# Side-chain review of a minibinder against a PRC-barrel domain-containing protein

The starting design is a 93-residue minibinder that sets three strands and several loops against its target, a PRC-barrel domain-containing protein. Every structure and binding outcome here is a computed prediction, and none has been measured experimentally.

Target sequence: MRFCDLTEKEVINVCDCKCLGNVHDLDIDECDGTIRALIVPGPGKWFGCFCREFELFIPWCKIVRIGPDIILVDIDEKEAKHKV

Starting design: GPNPGLSLFTGYYRIRAKDKDGEKELRATAVLGKDGSMPLYLGSPFNDELAKRIWKRLLKQTPKIVKEIKKNLDKKKFEMEVDGIKLKFKRLN

The binder's N-terminal loop runs along the target strand carrying Ile66, held by backbone hydrogen bonds from binder Gly5 and Ser7. From the binder's strands, Thr10, Tyr12, Thr29 and Tyr41 meet a largely nonpolar target surface formed by Ile12, Val14, Cys17, Ile70 and Leu72. Binder Ser44 and Asn93 add hydrogen bonds to target Cys15 and Asp69, respectively. Each variant is made from the incumbent, the best design so far, and judged against it. All substitutions are in the binder.

## p.Tyr12Phe

Binder Tyr12, in the first strand, lies against target Ile12 and Cys17 and hydrogen-bonds to the Cys17 backbone. With phenylalanine, predicted affinity is lower, and tyrosine stays. The variant cannot be placed reliably, but only the hydroxyl has been removed, which suggests that its hydrogen bond matters.

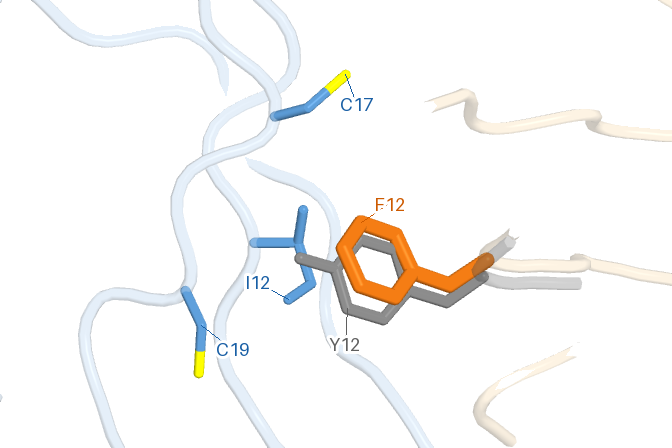
Close-up of p.Tyr12Phe, with the old side chain gray, the new one orange, and target Ile12, Cys17 and Cys19 blue. The close-ups each come from a single predicted structure, whose polar contacts are dashed; the discussion ignores those that don't recur across predictions.

## p.Ala28Gln

Binder Ala28, in the second strand, only grazes target Cys17. Glutamine underperforms by a wide margin in silico and is dropped. No dependable arrangement emerges, so a lack of room for the longer, polar side chain is only a possible explanation.

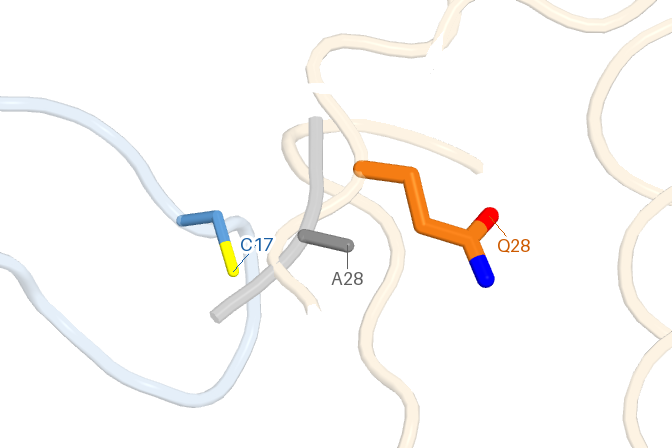
The p.Ala28Gln variant laid onto the earlier design's pose, beside target Cys17.

## p.Ser7Ala + p.Ser44Lys

Both binder serines sit in loops and make backbone-to-backbone hydrogen bonds, Ser7 with target Ile66 and Ser44 with target Cys15. Predicted affinity is far higher, and the double variant becomes the incumbent. Both bonds persist, and binder Pro2 gains a backbone hydrogen bond to target Trp60. The N-terminal loop may be better seated, though this comparison cannot divide the credit between the substitutions.

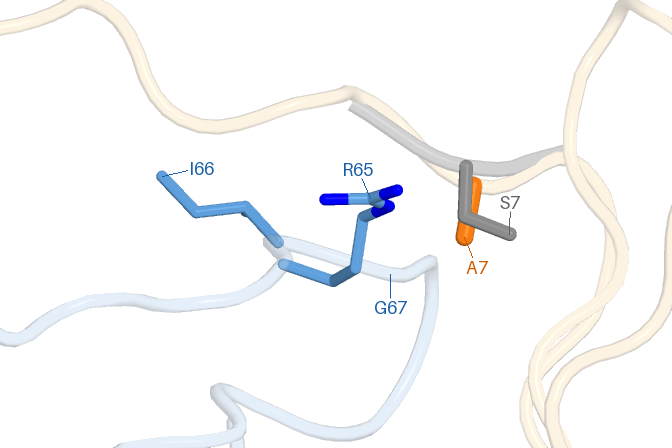
The p.Ser7Ala substitution with target Arg65, Ile66 and Gly67.

## p.Ala7Phe

Binder Ala7 holds target Ile66 through its backbone. Phenylalanine here underperforms severely in silico, so alanine remains. The complex is too uncertain to read, but a rigid aromatic ring may not fit where the two backbones approach so closely.

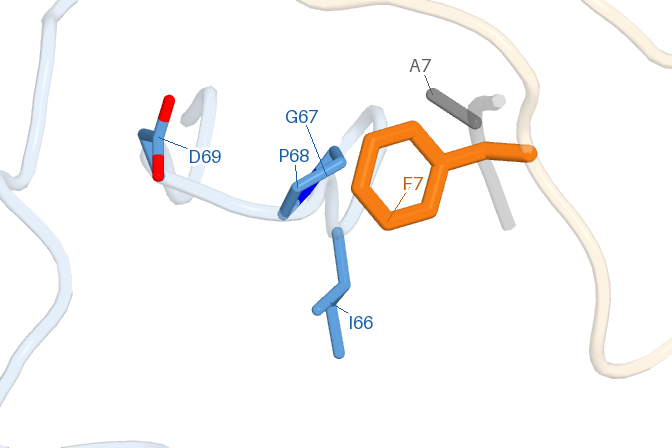
The p.Ala7Phe variant laid onto the earlier design's pose, with target Ile66, Gly67, Pro68 and Asp69.

## p.Lys44Arg

Binder Lys44 pairs its backbone with that of target Cys15. Arginine leaves predicted affinity essentially unchanged and is not adopted. The same hydrogen bond forms, as expected when one long, positive side chain replaces another at a main-chain contact.

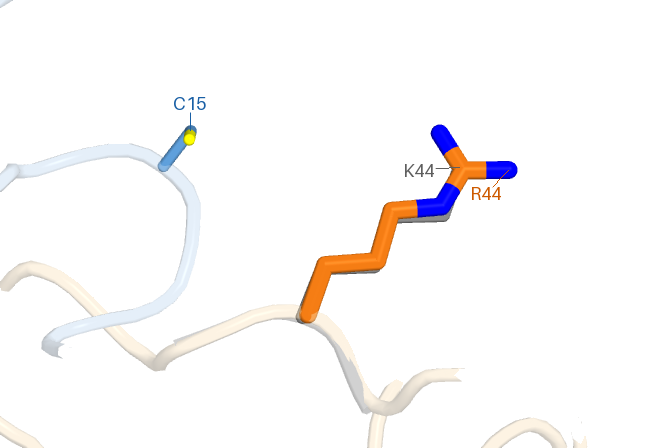
The p.Lys44Arg substitution beside target Cys15.

## p.Phe9Tyr

Binder Phe9, in the first strand, brushes target Pro68. The tyrosine variant is level with the incumbent in silico, and phenylalanine stays. Contact remains marginal, so the added hydroxyl apparently finds no useful partner.

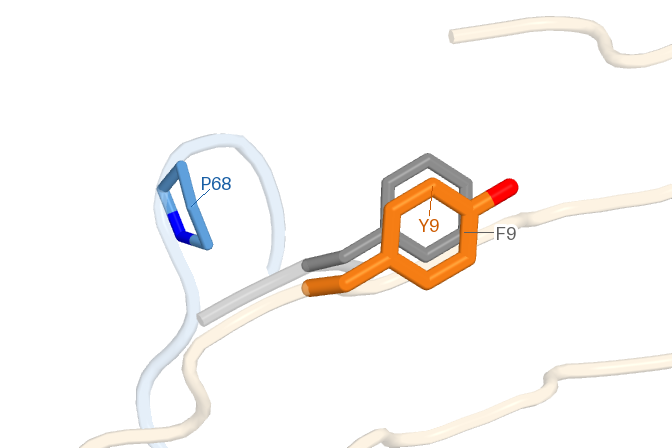
The p.Phe9Tyr substitution beside target Pro68.

## p.Thr29Val

Binder Thr29, in the second strand, rests on target Leu72. Valine outperforms it in silico and is carried forward. Val29 touches both Ile12 and Leu72 of the target, while binder Arg27 gains contact with target Cys17. Exchanging a hydroxyl for a methyl keeps the branched shape and probably suits these nonpolar neighbors better.

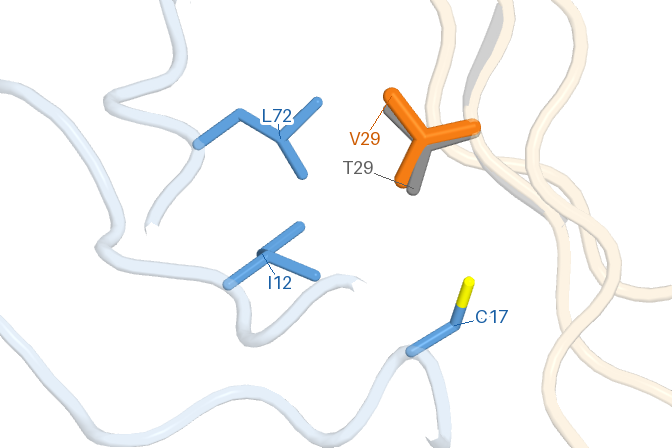
The p.Thr29Val substitution with target Ile12, Cys17 and Leu72.

## p.Ala7Ser

This substitution returns binder Ala7, backbone-bonded to target Ile66, to its starting identity. Predicted affinity is lower, and alanine is retained. The bond survives, while binder Thr10 loses target Gly67 and binder Asn93 gains target Ile70. Alanine therefore has value of its own, perhaps because a hydroxyl here gives up water without gaining a partner.

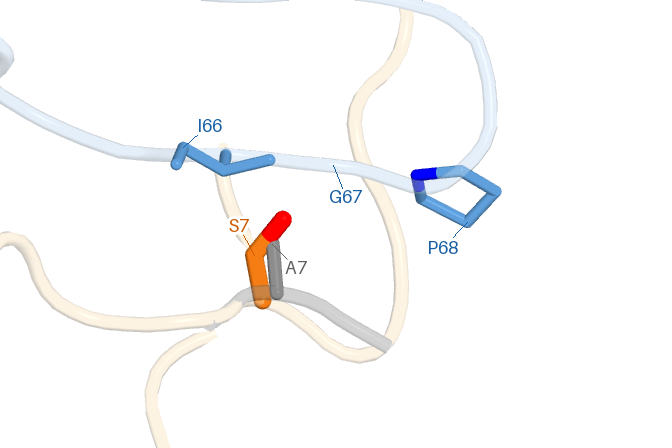
The p.Ala7Ser substitution with target Ile66, Gly67 and Pro68.

## p.Ala7Ile

Isoleucine puts a branched hydrocarbon where binder Ala7 meets the backbone of target Ile66. The variant performs about equally in silico, leaving the incumbent in place. Ile7 contacts target Arg65 and Gly67 but loses the backbone bond. Binder Pro4 shifts from target Trp60 and Ile63 to Arg65, and binder Pro2 loses its bond to Trp60. The new packing seems to offset these losses.

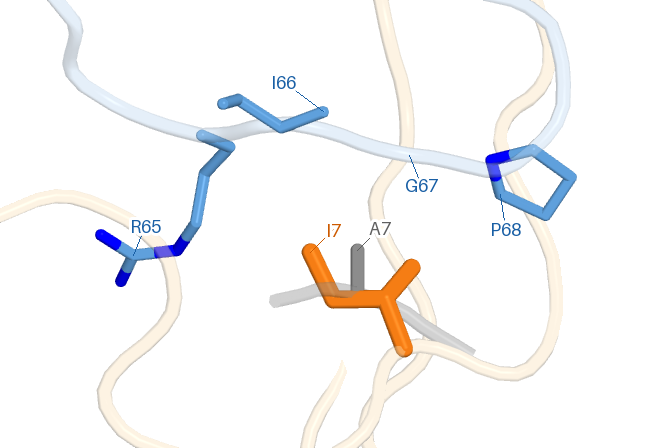
The p.Ala7Ile substitution with target Arg65, Ile66, Gly67 and Pro68.

## p.Tyr41Arg

Binder Tyr41, in the third strand, spans target Val14 and Leu72. With arginine, predicted affinity is far lower, and the variant is set aside. Arg41 keeps only Val14. Contacts also shift elsewhere, including a new hydrogen bond from binder Thr10 to target Asp69, without making up the loss. The likely cost is trading a broad ring for a charge on a hydrophobic patch.

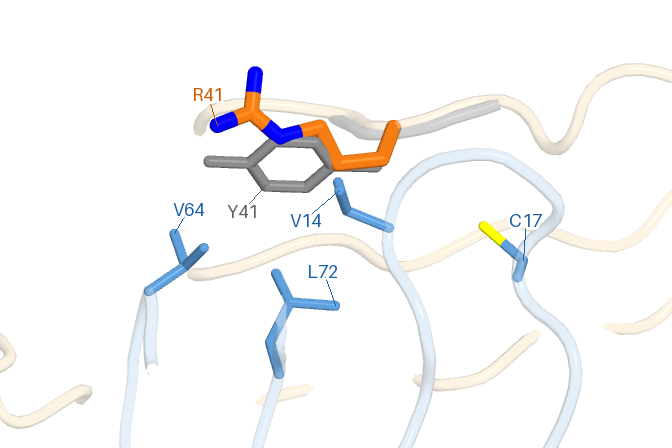
The p.Tyr41Arg substitution with target Val14, Cys17, Val64 and Leu72.

## p.Gly1Asn

Binder Gly1 makes only glancing contact with target Trp60 and Cys61. Asparagine makes no appreciable difference in silico and is not kept. It forms a backbone-to-backbone hydrogen bond with Cys61, which may be worth little at a flexible chain end.

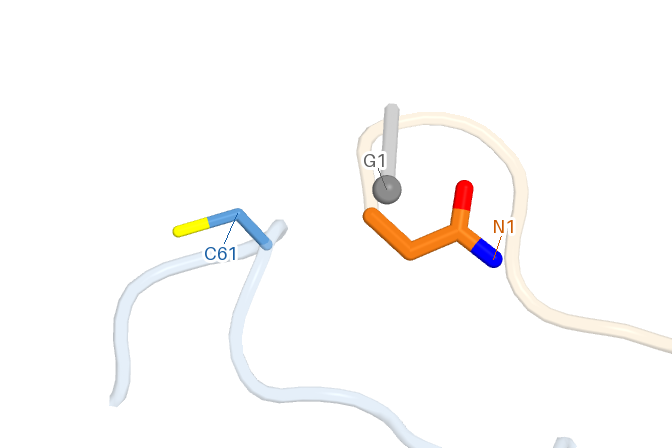
The p.Gly1Asn substitution beside target Cys61.

## p.Tyr41Val

A smaller, nonpolar side chain replaces the binder ring covering target Val14 and Leu72. The variant underperforms in silico, so Tyr41 stays. Val41 touches target Val14 and Cys17 but, like arginine, misses Leu72. Its milder penalty suggests that nonpolar character helps here and that the ring's reach matters too.

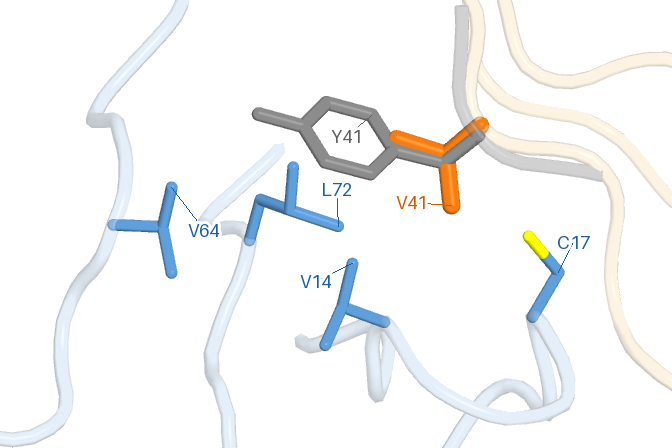
The p.Tyr41Val substitution with target Val14, Cys17, Val64 and Leu72.

## p.Gly43Ile

Binder Gly43 sits in a loop that skims target Cys15, Asp16 and Cys17. Predicted affinity is much lower with isoleucine, and glycine is retained. The variant has no trustworthy placement. Added bulk may crowd the target, or the loop may need a backbone conformation that favors glycine.

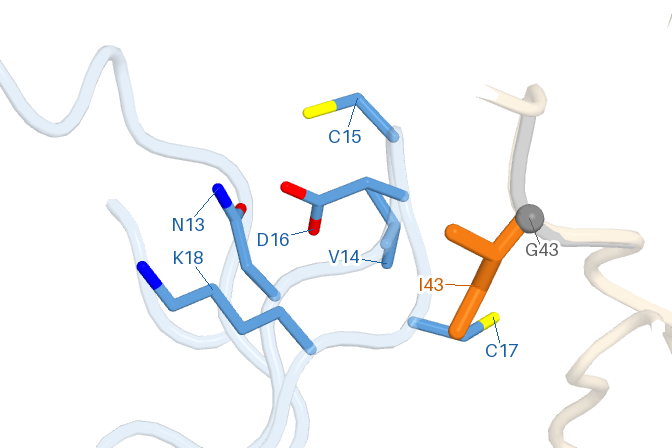
The p.Gly43Ile variant laid onto the earlier design's pose, with target Asn13 through Lys18.

## p.Thr10Leu + p.Tyr12Leu

In the incumbent, binder Thr10 contacts target Gly67, Pro68 and Ile70, while binder Tyr12 contacts target Ile12, Cys17 and Ile70 and bonds to the Cys17 backbone. The leucine pair underperforms in silico and is dropped. Leu10 loses Pro68, and Leu12 keeps only Ile12. Binder Val29 also trades target Ile12 for Cys17. Losing the tyrosine's hydrogen bond is a plausible cause, consistent with p.Tyr12Phe, but neither leucine is tested alone.

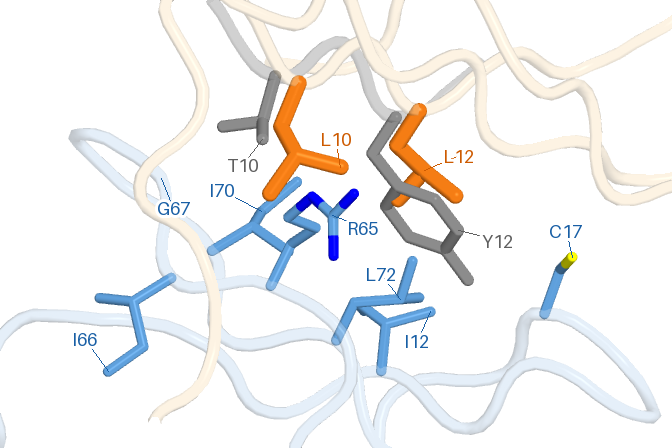
The p.Thr10Leu + p.Tyr12Leu substitutions with target residues including Ile12, Cys17, Gly67 and Ile70.

## p.Gly33Glu

Binder Gly33 lies in a loop with no consistent contact with the target. The glutamate variant outperforms in silico and becomes the incumbent. Glu33 lies against target Arg65 and forms a salt bridge with it, the likeliest source of the gain. Binder Gly5 and Ala7 also engage Arg65, and binder Thr10 bonds to the backbone of target Asp69. Meanwhile, binder Pro2 and Pro4 release target Trp60, and Pro4 also leaves target Ile63.

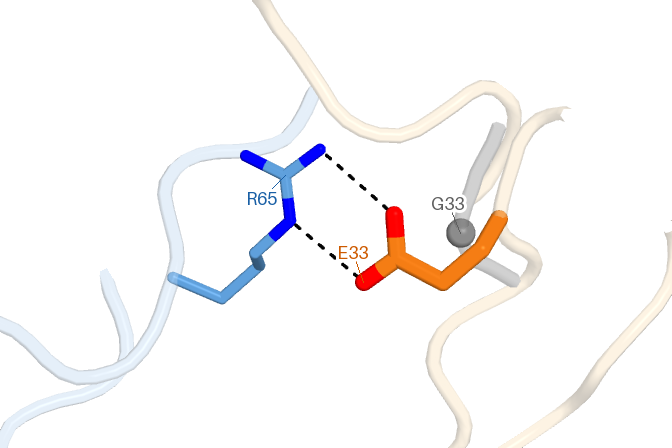
The p.Gly33Glu substitution beside target Arg65.

## p.Asn3Trp

Binder Asn3, in the N-terminal loop, now leans on target Arg65. Predicted affinity is about the same with tryptophan, so asparagine stays. Trp3 instead contacts target Met1, Trp60 and Ile66. The contacts do not explain why this broader packing brings no gain.

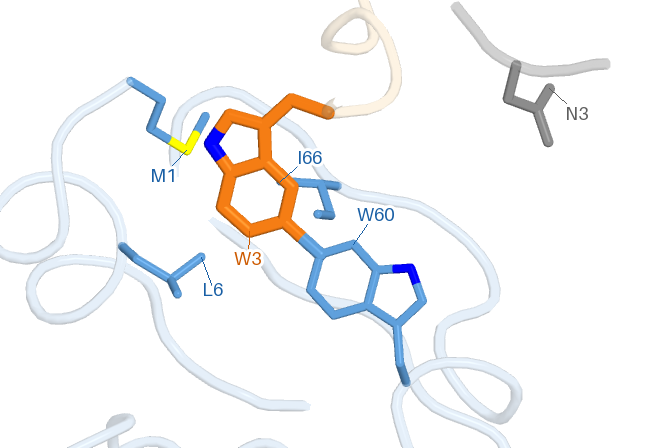
The p.Asn3Trp substitution, with the old binder laid onto the new pose, near target Met1, Leu6, Trp60 and Ile66.

## The resulting design

The best design overall carries p.Ser7Ala + p.Thr29Val + p.Gly33Glu + p.Ser44Lys. It far outperforms the starting design in silico, and its interface is predicted with confidence.

Final sequence: GPNPGLALFTGYYRIRAKDKDGEKELRAVAVLEKDGSMPLYLGKPFNDELAKRIWKRLLKQTPKIVKEIKKNLDKKKFEMEVDGIKLKFKRLN

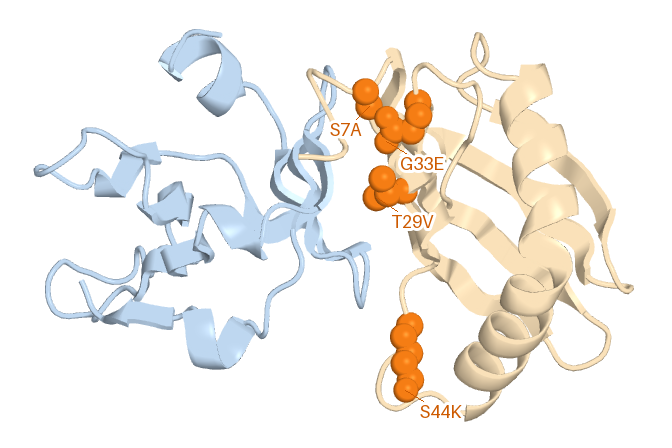
The whole final complex, with the target pale blue, the binder pale orange, and side chains that differ from the start as orange spheres.

## What this target wants from a binder

The predictions favor a nonpolar center supported by specific polar contacts. Binder position 12 does best as tyrosine, which covers target Ile12 and, in the final design, hydrogen-bonds to the backbone of target Cys17 and Cys19. Tyrosine is also preferred at binder position 41, bridging target Val14 and Leu72. Valine at binder position 29 suits target Ile12 and Leu72, and glutamate at binder position 33 complements target Arg65.

The binder's loops contribute backbone bonds, from position 7 to target Ile66 and from position 44 to target Cys15. Alanine and isoleucine fare alike at 7, through different contacts, while serine does worse and phenylalanine far worse. Lysine and arginine serve equally at 44.

The predictions argue against removing the hydroxyl of binder Tyr12, putting a charged or short side chain at 41, or enlarging Ala28 and Gly43, though each of those last two is tested with just one replacement. Extra contacts from binder positions 1 and 3 bring no predicted benefit.